# Designing a nanobody against HigB

The target is the endoribonuclease HigB: MIESFRNKALKRYWTKGDEKGLRADWRLRIKIILDAIEVAHSPEELDIIGFGFHALTGDKNGRYAITVSRNWRITFGWHNSDAIDLDLEDYHGK

The starting nanobody, numbered sequentially along its chain, is: QVQLQESGGGLVQAGGSLRLSCAASGSLGTNAFPGWYRQAPGKQREFVAISYQTLTDYAGSVKGRFTISRDNAKNTVYLQMNSLEPEDTAVYYCNVEINLVEYWGQGTQVTVSA

Predicted complex (target, then binder):
Amino acid sequence: MIESFRNKALKRYWTKGDEKGLRADWRLRIKIILDAIEVAHSPEELDIIGFGFHALTGDKNGRYAITVSRNWRITFGWHNSDAIDLDLEDYHGK
Amino acid sequence: QVQLQESGGGLVQAGGSLRLSCAASGSLGTNAFPGWYRQAPGKQREFVAISYQTLTDYAGSVKGRFTISRDNAKNTVYLQMNSLEPEDTAVYYCNVEINLVEYWGQGTQVTVSA
């Protein structure tokens, strides 16, 4: 289950149904990703074709990423059966 | 690898309707995100509609007027455009993302006269 967020737009969407902080062309994909994260019992269940799921390394060890767009990811940690500290991050926004 | 070809564009009076078609060269499968974008002269390409399986979403400016749909037997994606207005005038592009790879059509012109 999703327990916490770092990103305010994801939090408003998930907790209040307020999608205005999300780009219109990402909303459907973000919904699909968050619904999958909510029902997953472990991060490995999110290794789904089309998600671009992978574990992060280095100073982000213990976190995971799922692709929203070419340069943008939903990132999250995992504790027991819960996804924590969900964020929306630009990996290639140079 | 996947080729997309749009059709159904043309000239229509304001208040009219058009249905755009996007024929894919092969099966899109269940893990595809077909969608429509448009670009008016001198403007950036903008999002219109997207679908995934039975779920859909739209830009605010077209919500309630446009409907995206899909016929899996024909490998074809549709955009039904109702209550057309002059500001809907643009080249409309079909787009499909399959497993993080994007494919684009060549575009079809839609012109809405007052």
């Amino acid at each position: 289950m999703i327990e916490s967020f770092r990103n305010k737009a994801l939090k408003r969407y998930w907790t209040k149904g307020d999608e205005k902080g999300l780009r219109a062309d990402w909303r459907l994909r973000i919904k699909i990703i968050l619904d999958a994260i909510e029902v997953a019992h472990s991060p490995e269940e999110l290794d789904i074709i089309g998600f671009g799921f992978h574990a992060l390394t280095g100073d982000k060890n213990g976190r995971y990423a799922i692709t929203v767009s070419r340069n943008w990811r939903i990132t999250f940690g995992w504790h027991n059966s819960d996804a924590i500290d969900l964020d929306l991050e630009d990996y290639h926004g140079k | 690898q996947v080729q997309l070809q749009e059709s159904g564009g043309g000239l229509v009076q304001a208040g009219g309707s058009l249905r755009l078609s996007c024929a894919a060269s092969g099966s899109l499968g269940t893990n595809a995100f077909p969608g429509w974008y448009r670009q008016a002269p001198g403007k950036q390409r903008e999002f219109v509609a997207i679908s995934y399986q039975t779920l859909t979403d739209y830009a605010g400016s077209v919500k309630g007027r446009f409907t995206i749909s899909r016929d899996n037997a024909k490998n074809t994606v549709y955009l039904q455009m109702n209550s057309l207005e002059p500001e809907d005038t643009a080249v409309y592009y079909c787009n499909v993302e399959i497993n993080l790879v994007e494919y684009w059509g060549q575009g079809t012109q839609v012109t809405v006269s007052a």

All structures here are computer models of the nanobody with its target, and all binding outcomes are predictions, not measurements.

1. Y52I+N99G+L100E changes the starting design, our first parent, in two loops. In CDR2, Y52 rests against the target's L28 and I32. In CDR3, N99 grazes the target's I49 and G50, while L100 lies against its G50 and T67. Predicted binding is sharply reduced, and the model cannot place the variant reliably. Losing an aromatic ring and putting a charge into a nonpolar contact could both be costly.

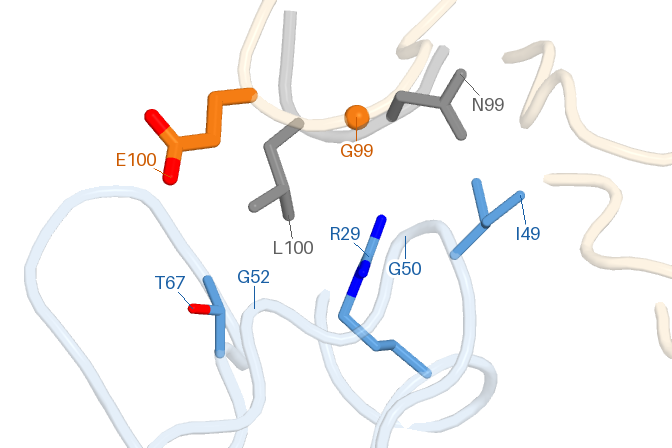
L100E and N99G overlaid on the parent's pose near target R29, I49, G50 and T67, with old side chains in gray, new ones in orange and target residues in blue. Dashes in these pictures mark polar contacts in a single prediction; the text follows the consensus of the predictions, so the two can differ.

2. Y52T+L100H replaces the same tyrosine, beside target L28 and I32, and the same leucine, beside target G50 and T67. The variant ranks far lower, with no dependable binding geometry. Threonine is much smaller than tyrosine and histidine is more polar than leucine, so either may weaken a hydrophobic contact.

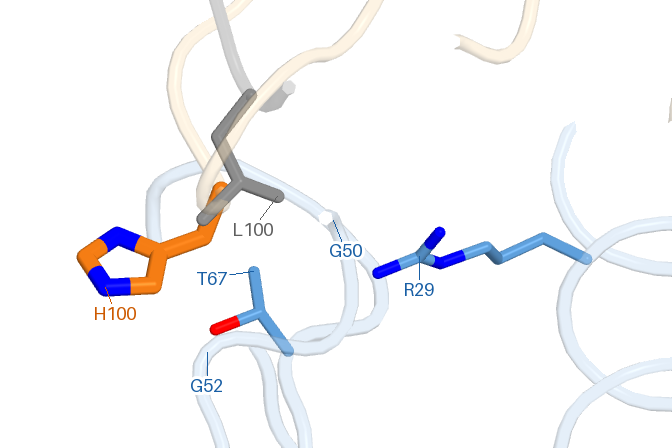
L100H with target R29, G50, G52 and T67.

3. I50V+S51E alters neighbors in CDR2, where I50 leans on the target's L28 and S51 only brushes it. The pair is predicted to be strongly deleterious, and its placement is uncertain. One mutation removes just a methyl group, while the other brings a charge close to a hydrophobic residue. The charge is the likelier problem, though this variant cannot separate them.

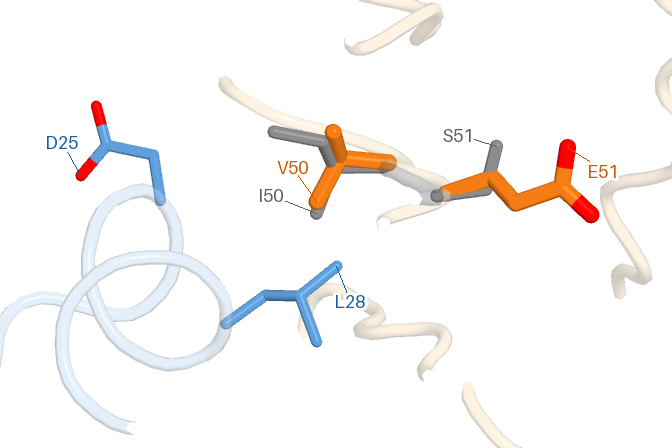
I50V and S51E overlaid on the parent's pose beside target D25 and L28.

4. Q53R+E97D+V101R adds two arginines and shortens an acidic side chain. The binder's E97, in CDR3, forms a salt bridge with target R29, whereas Q53 and V101 make no lasting contact. Computed binding goes down steeply, leaving no trustworthy pose. The added positive charge may be unwelcome near a target helix that carries several basic residues.

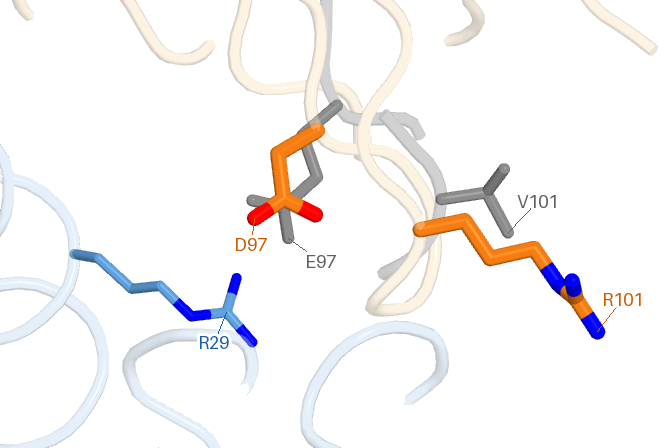
E97D and V101R with target R29.

5. F33L+E97Q changes two binder residues that meet the target's R29. F33, in CDR1, lies against R29 and I32, and E97 supplies the countercharge. The combination is predicted to be very damaging, and the model finds no convincing complex. Glutamine can hydrogen bond but cannot form a salt bridge, and leucine lacks the ring, so there are two plausible causes.

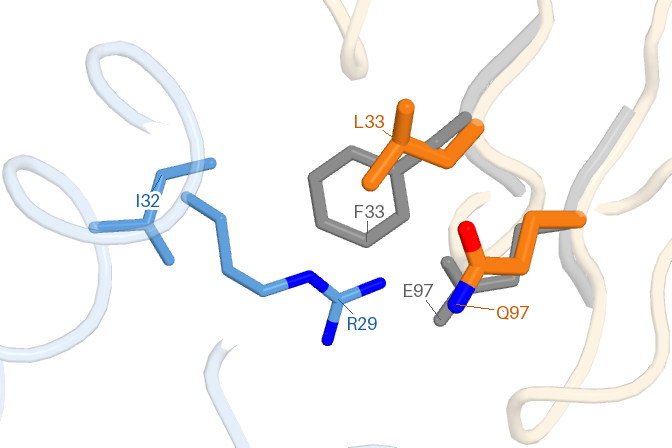
F33L and E97Q overlaid on the parent's pose near target R29 and I32.

6. F33L alone changes the ring beside target R29 and I32 while leaving the binder's E97 in place. It ranks far below the parent, again without a reliable pose. This mutation is therefore enough to cause a large predicted loss. Hydrophobicity alone seems insufficient here, perhaps because a flat aromatic face suits the arginine and covers more of the isoleucine.

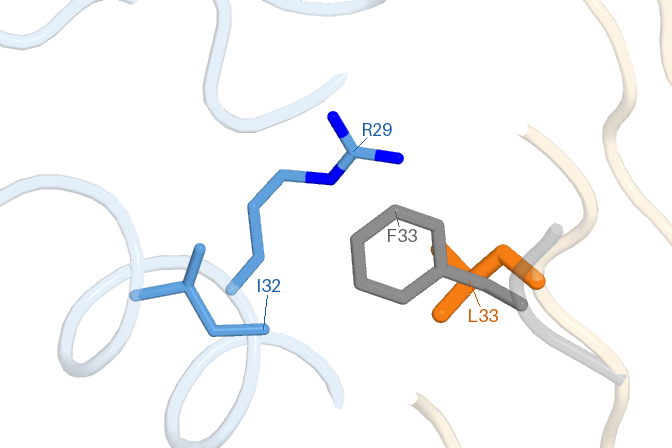
F33L overlaid on the parent's pose beside target R29 and I32.

7. D57G+L100I removes a CDR2 aspartate that sits near the like-charged target E19, and swaps the leucine at target G50 and T67 for its isomer. Predicted binding falls a long way, and no clear pose emerges. Any relief from charge repulsion appears to be outweighed. Glycine may loosen CDR2, or isoleucine, which branches closer to the backbone, may fit poorly.

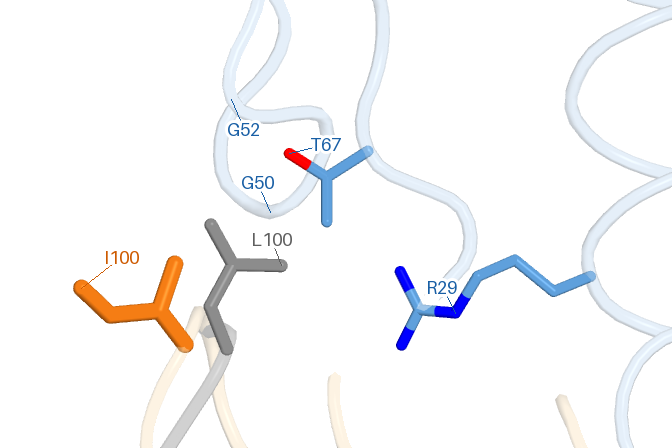
L100I overlaid on the parent's pose among target R29, G50, G52 and T67.

8. S51W+L55N+L100Y touches two patches. The binder's L55 sits against target L28, which S51 only skims, and L100 covers target G50 and T67. This variant is predicted to be highly deleterious, with its position on the target unresolved. The two large rings may crowd their surroundings, and asparagine is a poor hydrophobic partner for L28.

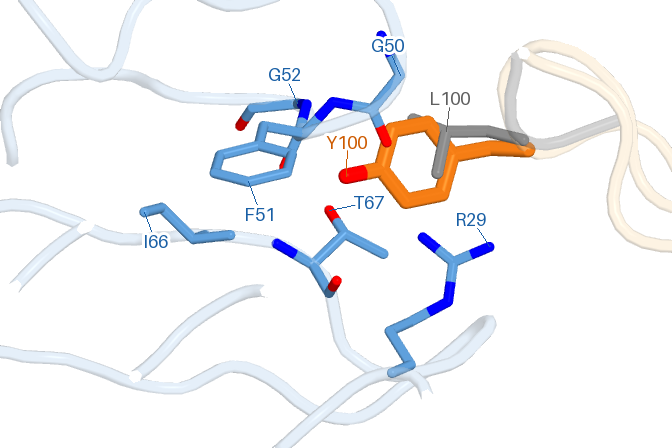
L100Y overlaid on the parent's pose near target G50, F51, G52 and T67.

9. I50V, now by itself, trims the CDR2 isoleucine that contacts target L28. The mutation is predicted to be advantageous, and this variant becomes the parent. V50 still meets L28, so the contacts do not explain the gain, though a smaller side chain may let the surfaces settle together more easily. The result also points to S51E as the liability in variant 3.

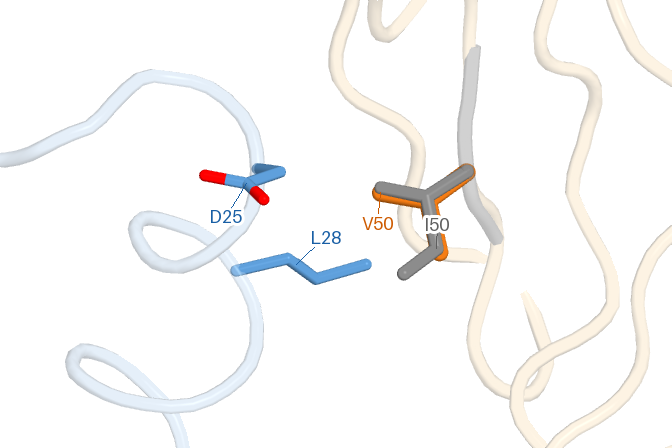
I50V with target D25 and L28.

10. P34A+D57E+Y58M changes CDR1 and CDR2. The binder's P34 and Y58 have no consistent target contact, and D57 lies near the acidic target E19. Predicted binding is improved, and all three mutations join V50 in the new parent. E57 remains close to E19, but now forms a salt bridge with target R27 and nestles against R27 and L28. M58 lightly touches target A24, A34 makes no steady contact, and the binder's N99 settles against target I49. Glutamate's extra reach is an appealing explanation, although the gain belongs to the three together.

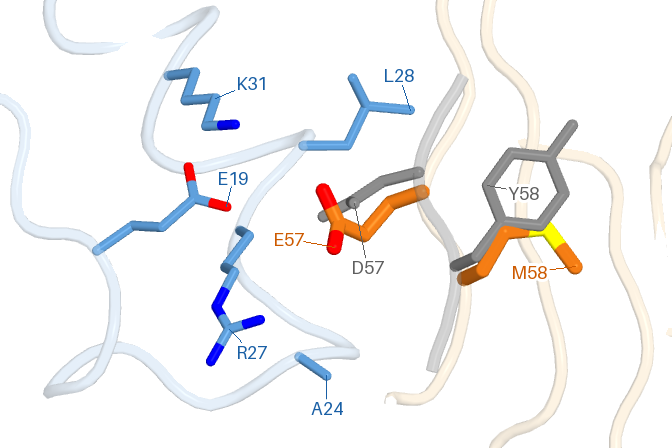
D57E and Y58M with target E19, A24, R27, L28 and K31.

11. F33Y+Y52W+E97R enlarges two rings and reverses a charge. In this parent, F33 contacts target L28, R29 and I32, Y52 contacts I32, and E97 pairs with R29. The variant ranks much lower and cannot be docked with confidence. An arginine facing R29 would turn attraction into repulsion, and the larger rings may add crowding.

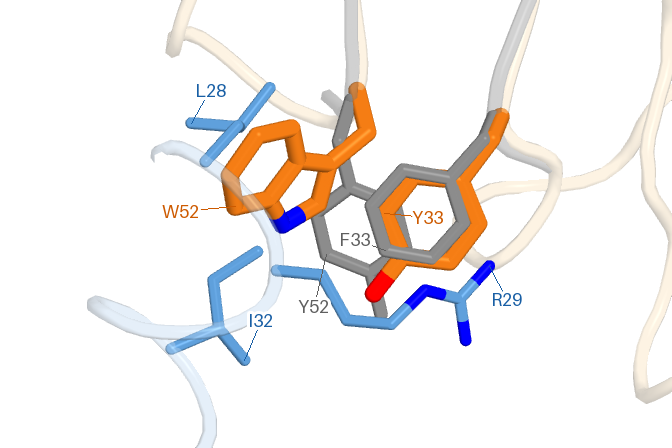
F33Y and Y52W overlaid on the parent's pose near target L28, R29 and I32.

12. A34P+V50I+E57D restores three starting residues while keeping M58. In the parent, A34 has no regular target contact, V50 meets target L28, and E57 touches R27 and L28 and pairs with R27, close to E19. Computed binding goes down substantially. I50 still contacts L28, but D57 only grazes target A24, R27 and L28. The salt bridge is gone, as is the snug contact between binder N99 and target I49. M58 alone evidently cannot sustain the earlier gains.

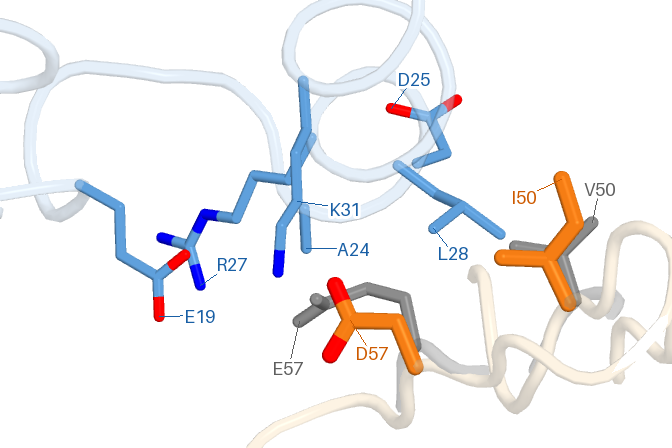
E57D and V50I with target E19, A24, D25, R27, L28 and K31.

13. L100T is a single mutation of the CDR3 leucine lying against target G50 and T67. It is predicted to be severely damaging, and the model gives no settled pose. Threonine is shorter, more polar and branched near the backbone. Because target G50 has no side chain, the binder may need leucine's reach and shape to cover the exposed backbone there.

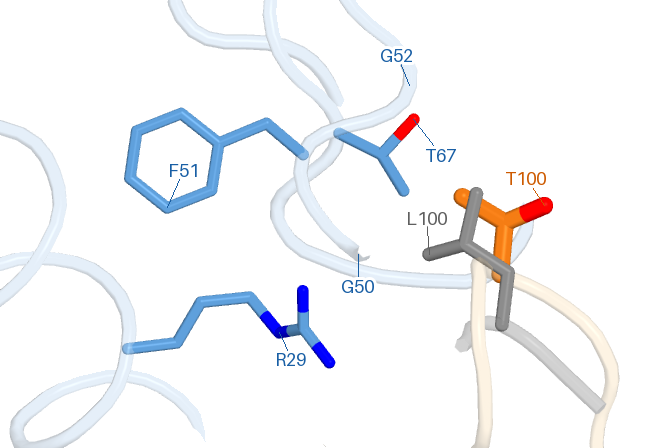
L100T with target R29, G50, F51, G52 and T67.

14. N31F+E97H replaces a CDR1 asparagine that, in this parent, only skims target I49, along with the glutamate paired with target R29. Predicted binding is greatly reduced, and the arrangement of the complex is uncertain. Histidine offers R29 no negative charge, like the glutamine and arginine tried here before. Phenylalanine may also be too bulky beside the target's I49 loop.

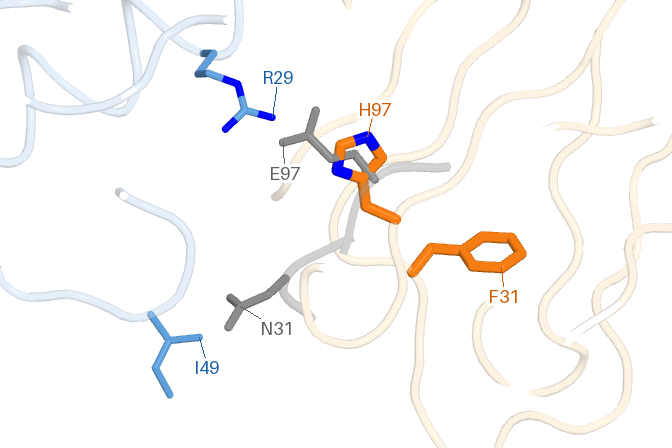
E97H and N31F overlaid on the parent's pose near target R29 and I49.

15. S51M+E97D lengthens the serine at the edge of target L28 and shortens the glutamate that pairs with target R29. The pair is predicted to be beneficial, and both mutations pass into the new parent. D97 keeps the salt bridge, M51 still only brushes L28, and the binder's N99 now lies against target G50 as well as I49. A shorter acid may draw CDR3 closer, but its effect is not separated from that of M51. Since aspartate can work here, the arginines look more responsible for the loss in variant 4.

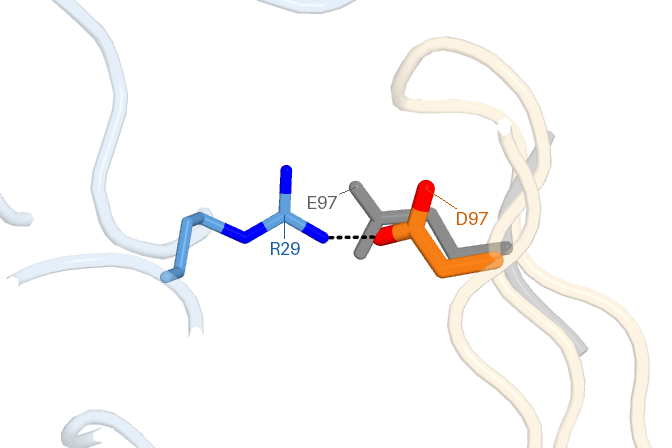
E97D with target R29.

16. E57D+D97E swaps the lengths of two binder acids. E57 pairs with target R27 and rests against R27 and L28, near E19, while D97 pairs with target R29. The variant ranks lower than the parent. Both salt bridges survive, and the binder's M58 gains a backbone hydrogen bond to R27. However, D57 loses the close fit against R27 and L28, and binder N99 loses its fit against target I49 and G50. Side-chain length seems to matter even when the charges stay paired.

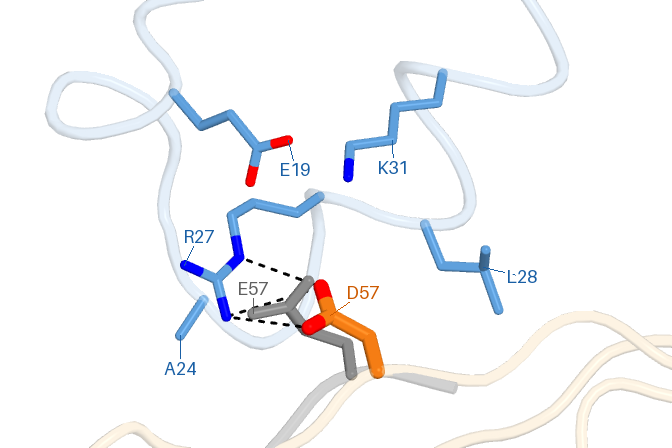
E57D with target E19, A24, R27, L28 and K31.

17. N31G+L55I+L100I makes a change in each CDR. In this parent, N31 hydrogen bonds to the backbone of target I49, L55 contacts target L28, and L100 contacts target G50 and T67. Computed binding drops heavily, with no credible pose. Glycine has no side chain to make that hydrogen bond, and the isoleucines may not reproduce leucine's fit. Their separate costs are unknown.

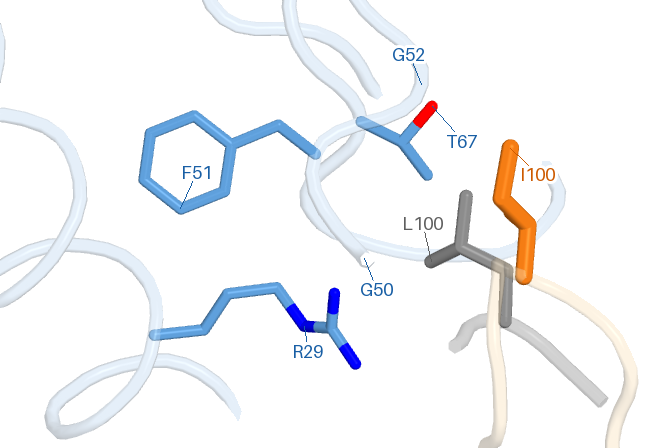
L100I with target R29, G50, F51, G52 and T67.

The best design is variant 15, which carries P34A+I50V+S51M+D57E+Y58M+E97D. Its predicted binding is far better than that of the starting design, and its interface is modeled with confidence.

Its sequence is: QVQLQESGGGLVQAGGSLRLSCAASGSLGTNAFAGWYRQAPGKQREFVAVMYQTLTEMAGSVKGRFTISRDNAKNTVYLQMNSLEPEDTAVYYCNVDINLVEYWGQGTQVTVSA

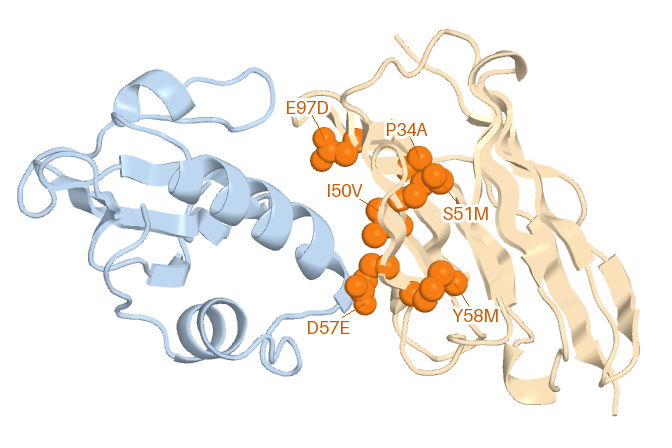
The final complex, with HigB in pale blue, the nanobody in pale orange and the side chains that differ from the start as orange spheres.

The predictions favor a binder that covers the helical HigB surface around L28 and I32 with nonpolar side chains. The binder's F33, V50, Y52 and L55 do this, while framework F47 lies against target A24 and D25. Single mutations support phenylalanine over leucine at position 33 and valine over isoleucine at 50. The case for keeping Y52 and L55 is weaker, because they change only alongside other residues.

The target's two arginines on that helix call for acidic partners. The favored arrangement is a longer glutamate at binder position 57 for R27 and a shorter aspartate at 97 for R29. At the neighboring target loop, binder N31 hydrogen bonds to the I49 backbone, N99 fits against I49 and G50, and L100 spans G50 and the strand residue T67. Leucine is the choice at 100, since every variant that replaces it ranks far lower, although only threonine is tested alone.

The predictions argue against losing the ring at binder position 33, putting a polar residue at 100 or removing the negative charge at 97. Less directly, they also discourage glutamate at 51 and added arginines at 53 and 101. What they favor is modest adjustment of side-chain size that preserves the hydrophobic contacts and both salt bridges.